# Mutating a nanobody against a Eubacteriales recombinase family protein

The target is a recombinase family protein from Eubacteriales, and the sequence used here may be just one domain of it. The site combines a largely hydrophobic patch of strands with the neighbouring helices and both ends of the chain.

Target sequence: MRDKKRCWLYGRVASPDKRALENQMNYLRSFAEKYQLNVVGESQDEASGLTLDRPGLNDFLEAVRQGRADTLLTKDLTRLGRDTMQTAAWITQLNTSGVGVFSVTDLIFWGL

The binder is a 112-residue nanobody, which starts as: EVQLVESGGGLVQAGGSLRLSCVASGIDSDERLFAWYRQPPGNERDWVATILEDNTHEADSVKGRFTVSRDNAKNTLYLQMNSLEPEDTATYYCWDFVNSIWGQGTLVTVSS

Backbone model:
Amino acid sequence: MRDKKRCWLYGRVASPDKRALENQMNYLRSFAEKYQLNVVGESQDEASGLTLDRPGLNDFLEAVRQGRADTLLTKDLTRLGRDTMQTAAWITQLNTSGVGVFSVTDLIFWGL
Amino acid sequence: EVQLVESGGGLVQAGGSLRLSCVASGIDSDERLFAWYRQPPGNERDWVATILEDNTHEADSVKGRFTVSRDNAKNTLYLQMNSLEPEDTATYYCWDFVNSIWGQGTLVTVSS
Repeated sequence: MRDKKRCWLYGRVASPDKRALENQMNYLRSFAEKYQLNVVGESQDEASGLTLDRPGLNDFLEAVRQGRADTLLTKDLTRLGRDTMQTAAWITQLNTSGVGVFSVTDLIFWGL
Repeated sequence: EVQLVESGGGLVQAGGSLRLSCVASGIDSDERLFAWYRQPPGNERDWVATILEDNTHEADSVKGRFTVSRDNAKNTLYLQMNSLEPEDTATYYCWDFVNSIWGQGTLVTVSS
């Protein structure tokens, strides 16, 4: 039996914009459905990308700690953060725990 | 059952070229999401390039030198590596993201 990745879908907008956020989440859901990914959860934030300490990301981190999730899907890396070095450091720490990140529109994998 | 087998690695001088192949078997669709990774000796595995259908993206460290492609008639993915540098020395793997299946890898050694 193959062990599919346990994917978590994550979206963020910097300012309140329910339509833009729903569009991001629908994009990720459609992608996951098309490729039959194992989606184990979703979360979203209306928050600045200048820090990575926010409720939706913390929900993902809790799922990781519980062993429920091992891969984060985001539409593009700017959804994670605006500070390139901070975002890369955050991802690197996740990678040491065996957790990967996939930026769907960028086609970029980080970790595994 | 999906299986991936890489080939084409070897010893090459800096400035040279190699083309790696990844033959996929057990795949019923050519709409799969695949990636090339590499693991330098004593280091972590690094993402090199992604192909999703007809769209590709190469890592910044290899952009302009490496090109990923596929031949659907042969169920084969290629990584064309040009202008090779000693820092490109690594075991190269192909990866099927959807099924989370890795090949066994092929060693590329670039000598100065």

Numbering runs sequentially along each chain and follows no antibody scheme. All the structures and binding effects here are computed, and none has been measured. Each mutant is made from, and compared with, the best design up to that point, called the parent.

## L52F

The binder's Leu52, in CDR2, rests against target Phe31, Tyr35 and Leu107. Introduce L52F and what you get is a large decline in predicted binding. The mutant has no reliable modelled placement, so there are no new contacts to inspect. A rigid ring may simply need more room than these three residues leave. Leu52 stays.

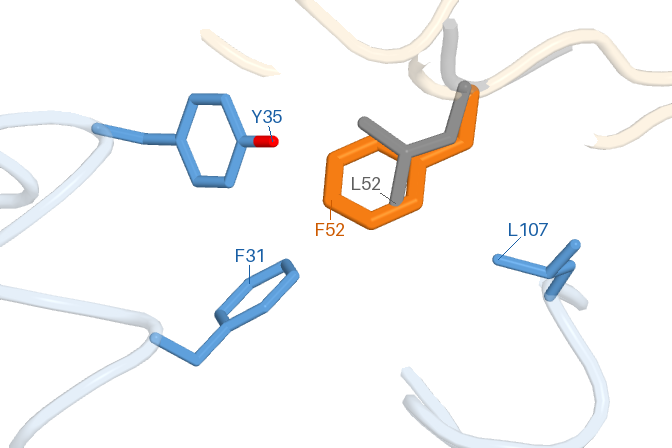
L52F beside target Phe31, Tyr35 and Leu107, with the old side chain in gray, the new one in orange and the target's residues in blue. Here and below, any dashes link polar atoms that lie close in one sampled model; some don't hold up in repeat predictions, and the text doesn't count them.

## F97Y

Phe97, in the binder's CDR3, lies among target Lys5, Leu37, Thr71 and Phe109. In terms of predicted binding, F97Y is a long step backward, and the parent is kept. No convincing complex emerges. Tyrosine adds only a hydroxyl, which suggests that this mostly nonpolar pocket has either no space or no partner for it.

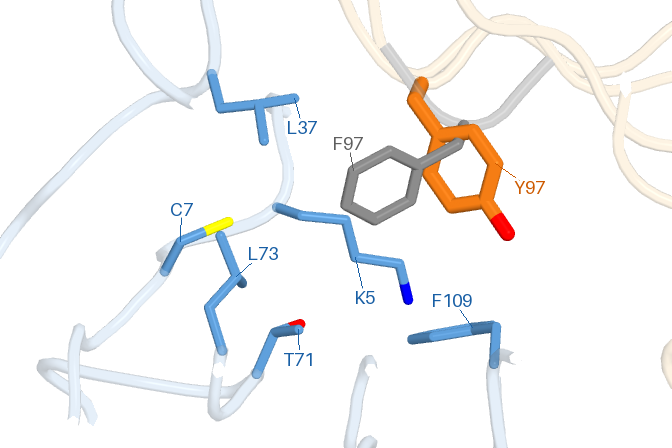
F97Y among target Lys5, Cys7, Leu37, Thr71, Leu73 and Phe109.

## E53L

The binder's Glu53, in CDR2, forms a salt bridge with target Lys34 and a hydrogen bond with target Tyr35. The predicted binding change for E53L is a large decrease. The mutant's position on the target is uncertain, but leucine can make neither interaction, so losing the carboxylate is the likely cost. Glu53 is retained.

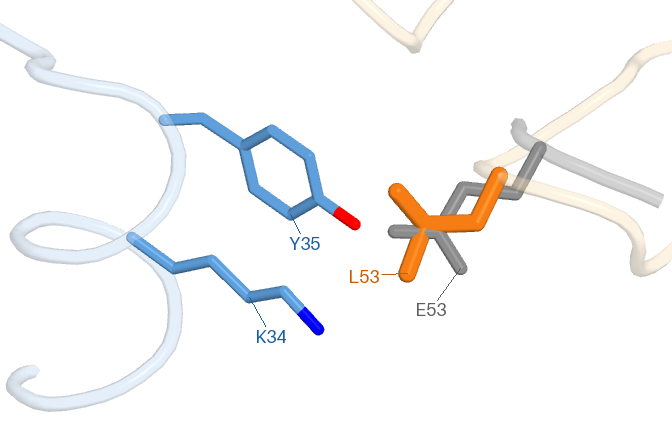
E53L next to target Lys34 and Tyr35.

## F97H

This mutation puts histidine where the binder's Phe97 meets target Lys5, Leu37, Thr71 and Phe109. With F97H, the binder is predicted to end up binding far worse, and it finds no dependable docking. Histidine is smaller than phenylalanine and tyrosine is larger, but both are more polar, so the pocket probably prefers a plain hydrocarbon ring. Phe97 stays.

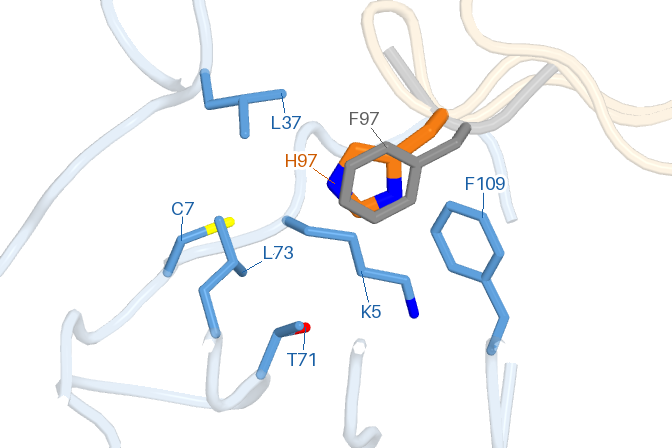
F97H with target Lys5, Leu37, Thr71, Phe109 and their neighbours.

## L52W, F97Y and I101A

In the parent, Leu52 touches target Phe31, Tyr35 and Leu107, Phe97 sits by target Leu37 and Phe109, and CDR3's Ile101 grazes target Arg2. Taken together, these mutations are expected to make binding much weaker, and none is kept. The modelled complex is too uncertain to read. F97Y is damaging by itself and could account for the result, leaving the effects of the other two unknown.

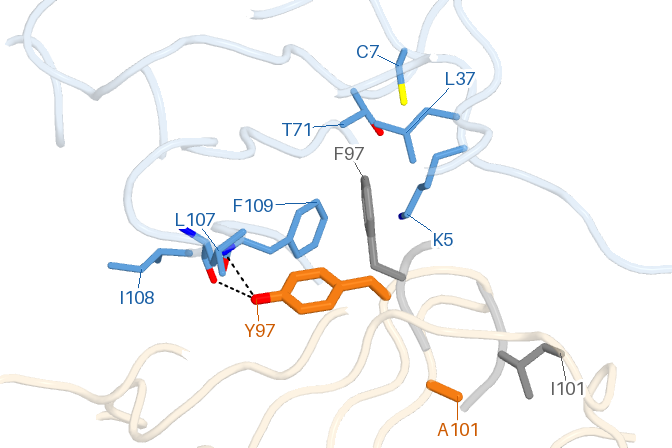
F97Y and I101A, with target residues including Lys5, Leu37, Thr71 and Phe109.

## N99K

The binder's Asn99, in CDR3, only brushes target Arg2. Introduce N99K and predicted binding falls sharply, with no trustworthy arrangement of the two proteins. One plausible reason is repulsion, since the new positive charge would lie near the target's Arg2, Lys4 and Lys5. The parent keeps Asn99.

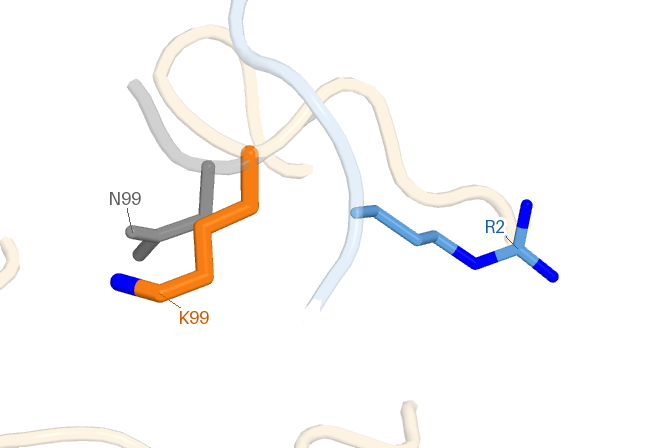
N99K near target Arg2.

## W95F

Trp95, in the binder's CDR3, leans on target Phe109 and Leu112. In terms of modelled binding, W95F is a step backward and is dropped.

The smaller ring reaches target Phe109 but no longer Leu112. The binder's Leu33 and Ala35 come away from target Phe109, and its framework Tyr37 switches its hydrogen bond from the target backbone at Gly111 to that at Phe109. Binder Phe97 gains contact with target Phe102, and binder Ser100 a hydrogen bond to target Lys5, apparently without making up the loss. The full indole may be needed to seat the target's C-terminal end.

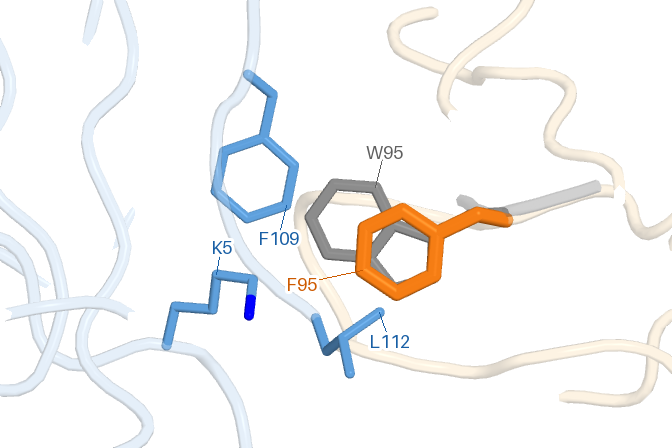
W95F with target Lys5, Phe109 and Leu112.

## H57N

The binder's His57, in CDR2, hydrogen-bonds to the backbone of target Asp106 and lies against Asp106, Leu107 and Ile108. The computed binding change for H57N is an increase, and this mutant becomes the parent.

Asn57 keeps the backbone hydrogen bond and gives up the ring's packing. Elsewhere, binder Arg45 now meets target Leu112, and binder Val98 meets target Leu37. The hydrogen bond seems to be what matters here, and making it with a smaller side chain may let the rest of the nanobody settle closer.

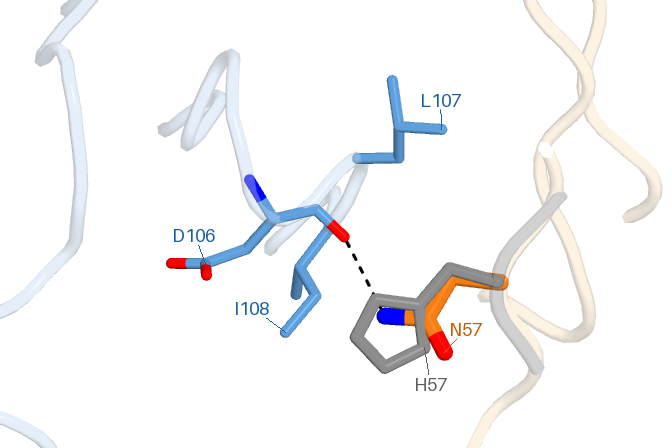
H57N alongside target Asp106, Leu107 and Ile108.

## I101P

In this parent, CDR3's Ile101 has no consistent contact with the target. As for I101P, the binder ends up with far weaker predicted binding, so Ile101 stays.

Pro101 makes no lasting contact either, but binder Ala35 loses target Phe109. Binder Tyr37 leaves target Leu112 and again moves its hydrogen bond from Gly111 to Phe109, while binder Phe97 picks up target Phe102. Proline restricts the backbone and removes an amide hydrogen, so it may distort the base of CDR3 and disturb the interface indirectly.

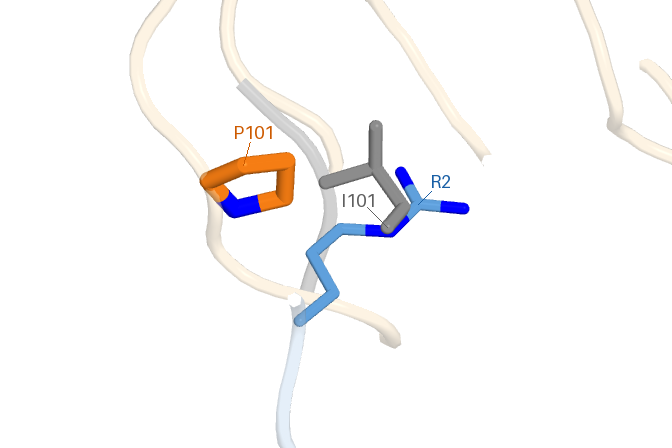
I101P, drawn with target Arg2.

## N99W

The parent's Asn99 sits at the fringe of target Arg2, Asp3 and Lys4. Taken alone, the N99W mutant is expected to bind much less tightly, and it is discarded.

Trp99 does lie against target Arg2 and Lys4, and binder Val98 also reaches that lysine. However, the binder's Ala35, Tyr37 and Phe97 rearrange just as they do with I101P. The bulky ring appears to gain local contact at the price of a poorer fit along the target's C-terminal residues.

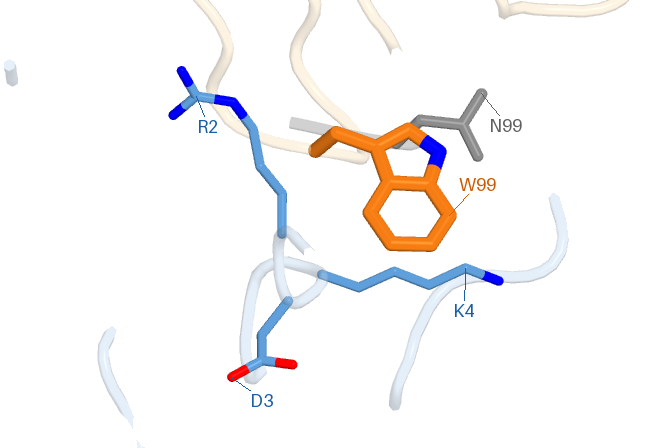
N99W beside target Arg2, Asp3 and Lys4.

## L33R, L52Y and S100N

The binder's Leu33, in CDR1, contacts target Phe102 and Phe109. Its Leu52 contacts target Phe31, Tyr35 and Leu107, and its Ser100, in CDR3, skims target Arg2 through Lys5. Introduce all three mutations and the prediction is a steep decline in binding, so the parent stands.

No well-defined complex is available to apportion blame. A charge beside two phenylalanines could be costly, and an aromatic at binder position 52 recalls L52F, but this mutant isolates neither effect.

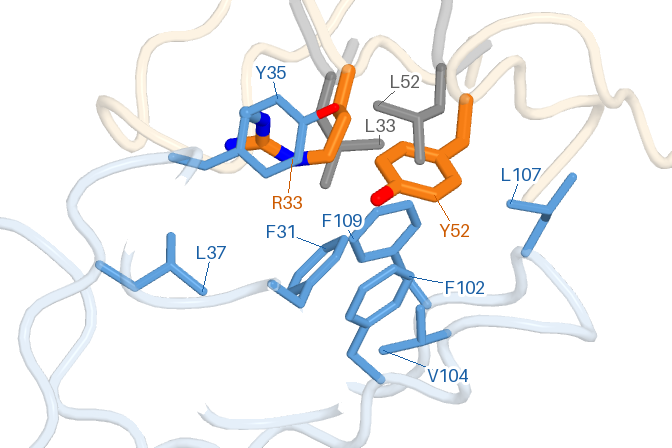
L52Y and L33R, with target residues including Phe31, Tyr35, Phe102, Leu107 and Phe109.

## N99S

Serine here replaces the binder's Asn99, with its glancing contacts to target Arg2, Asp3 and Lys4. In terms of computed binding, N99S is a step down from the parent and is not kept.

Ser99 only grazes target Arg2, and the binder's Arg45, Trp95 and Val98 lose target Leu112, Lys5 and Leu37, respectively. Since lysine, tryptophan and serine all fare worse, neither charge nor bulk is a complete explanation. Asparagine may help hold the shape of the CDR3 turn.

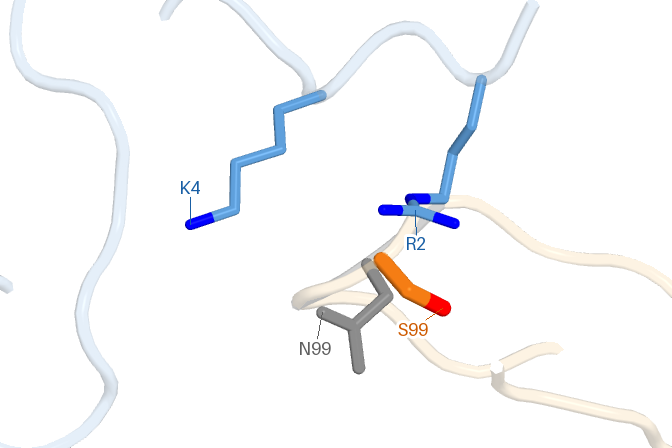
N99S near target Arg2 and Lys4.

## S100N

The binder's Ser100 makes only marginal contact with target Arg2 through Lys5. The predicted change in binding for S100N is an increase, making this the new parent.

Asn100 hydrogen-bonds to the backbone of target Asp3 and lies along Lys4 and Lys5, although binder Tyr37 loses its packing with target Leu112. The longer amide probably spans a gap that serine cannot. This also points to L33R, L52Y or both as the trouble in the earlier triple mutant.

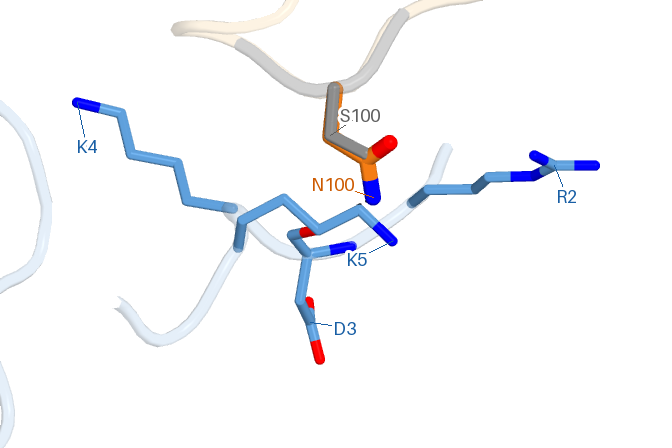
S100N with target Arg2, Asp3, Lys4 and Lys5.

## L33P

In the current parent, CDR1's Leu33 rests on target Phe102. With L33P, the binder is predicted to end up binding about as well as before. Pro33 contacts target Tyr35 instead, while binder Phe97 takes up target Phe102 and binder Thr50 gains target Phe109. It looks like an even trade, and the parent is unchanged.

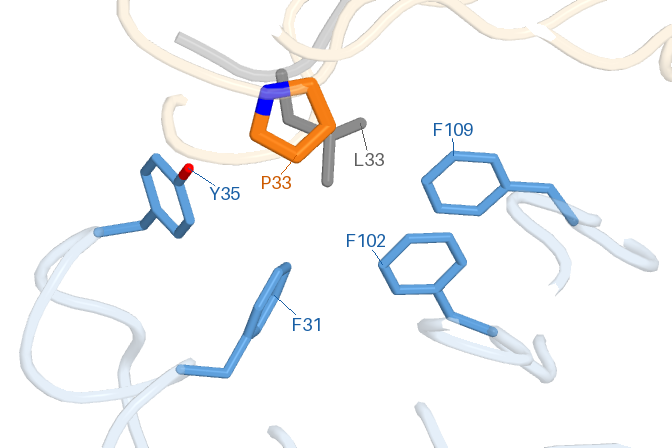
L33P among target Phe31, Tyr35, Phe102 and Phe109.

## T56R

Thr56, in the binder's CDR2, just reaches target Leu107. Taken alone, the T56R mutant is expected to bind about as tightly as the parent. Arg56 has the same faint contact, so its extra length and charge probably go into solvent. The mutation is not carried forward.

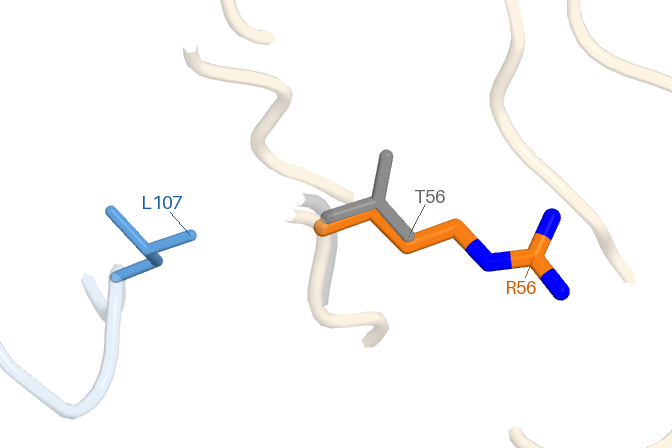
T56R near target Leu107.

## E31Y

The binder's Glu31, in CDR1, lightly brushes target Tyr35. Introduce E31Y and what you get is no real shift in predicted binding. Tyr31 finds no stable partner on the target, and presumably little is lost in exchange. Glu31 remains.

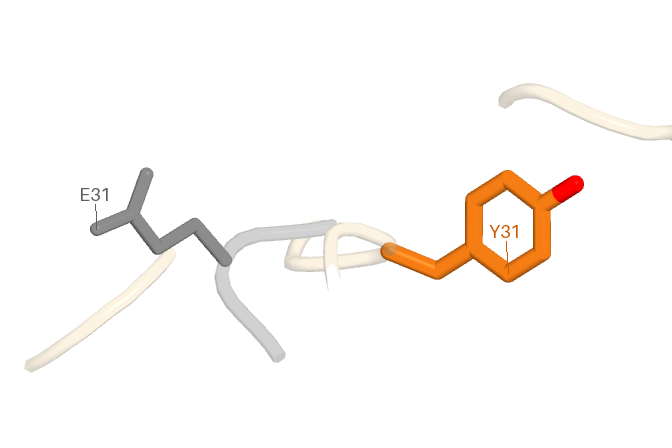
E31Y, with the old binder laid onto the new pose and no target residue close enough to draw.

## T56E

This mutation puts a negative charge where the binder's Thr56 skims target Leu107. In terms of modelled binding, T56E is neither a gain nor a loss, and Thr56 stays. Glu56 remains at the edge of that leucine, while binder Tyr37 regains target Leu112 and binder Ile101 meets target Arg2. Tolerance of both charges suggests an exposed position.

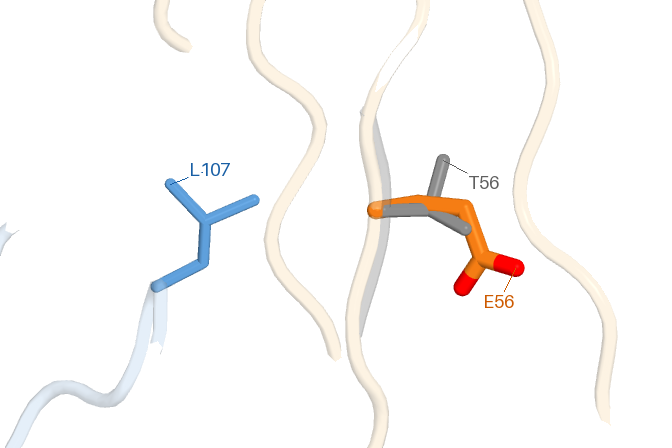
T56E near target Leu107.

## N55S

The binder's Asn55, also in CDR2, has only a glancing contact with target Leu107. The computed binding change for N55S is essentially none. Ser55 is similarly peripheral, and a new contact between binder Ile101 and target Arg2 brings no evident benefit. The amide seems dispensable, but the parent is retained.

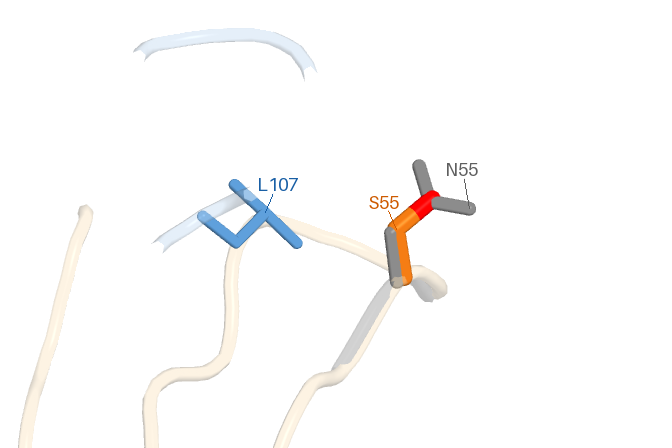
N55S near target Leu107.

## L33P, L52E and N55D

The parent's Leu33 rests on target Phe102, its Leu52 sits against target Phe31, Tyr35 and Leu107, and its Asn55 grazes that same leucine. As for this combination, the binder ends up with better predicted binding, and all three mutations are kept.

Glu52 holds leucine's packing partners and adds a hydrogen bond to target Tyr35. Pro33 moves onto that tyrosine, while Asp55 stays peripheral. The binder's Arg32 also packs against target Tyr35, and its Glu31 bonds to the tyrosine through its own backbone while forming a salt bridge with target Lys34. In exchange, binder Glu53 loses its hydrogen bond to target Tyr35, and binder Phe97 loses target Thr71.

Glutamate's slim, flexible stem may fit where rings seem not to, and proline may help turn CDR1 toward the helix. Still, L33P alone is neutral and the other two are not tested singly, so the credit belongs to the set.

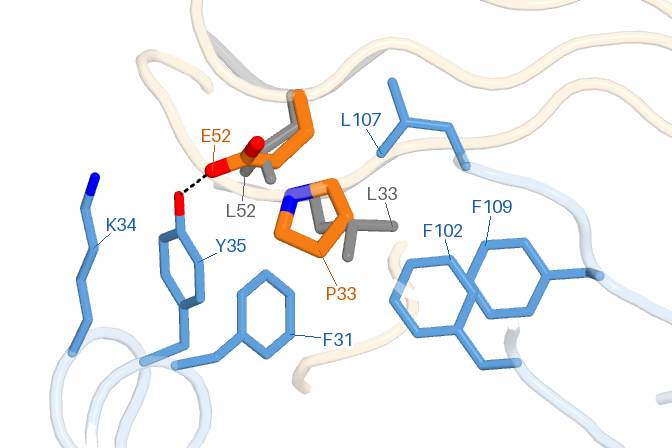
L52E and L33P with target Phe31, Lys34, Tyr35, Phe102, Leu107 and Phe109.

## The design with L33P, L52E, N55D, H57N and S100N

That last mutant is the best design overall. It is predicted to bind far better than the starting nanobody, and its interface is modelled with confidence.

Final sequence: EVQLVESGGGLVQAGGSLRLSCVASGIDSDERPFAWYRQPPGNERDWVATIEEDDTNEADSVKGRFTVSRDNAKNTLYLQMNSLEPEDTATYYCWDFVNNIWGQGTLVTVSS

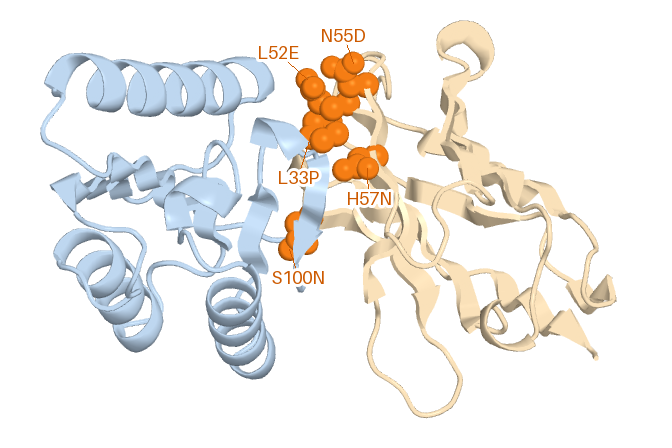
The whole final complex, with the target in pale blue, the binder in pale orange and the side chains that differ from the start as orange spheres.

## What this target wants from a binder

The predictions favor a hydrophobic centre around target Phe109 and Leu112, with phenylalanine at binder position 97 and tryptophan at 95. The binder's Ala35, Tyr37, Arg45, Trp47, Thr50 and Trp102 complete that surface, although no mutant tests them.

Around this centre, they favor polar side chains of modest size. Binder Asn57 and Asn100 reach the target backbone at Asp106 and Asp3, and binder Glu53 pairs with target Lys34. Pro33 and Glu52, introduced together with Asp55, belong to a cluster of CDR1 and CDR2 contacts around target Tyr35. Binder positions 55 and 56 appear tolerant.

The predictions disfavor polar rings at binder position 97, a smaller ring at 95, a hydrophobic replacement at 53 and aromatic bulk at 52, where phenylalanine gives the clearest evidence. They also argue for keeping the binder's Asn99 and avoiding proline at 101, two positions that hardly meet the target but may shape the loop that does.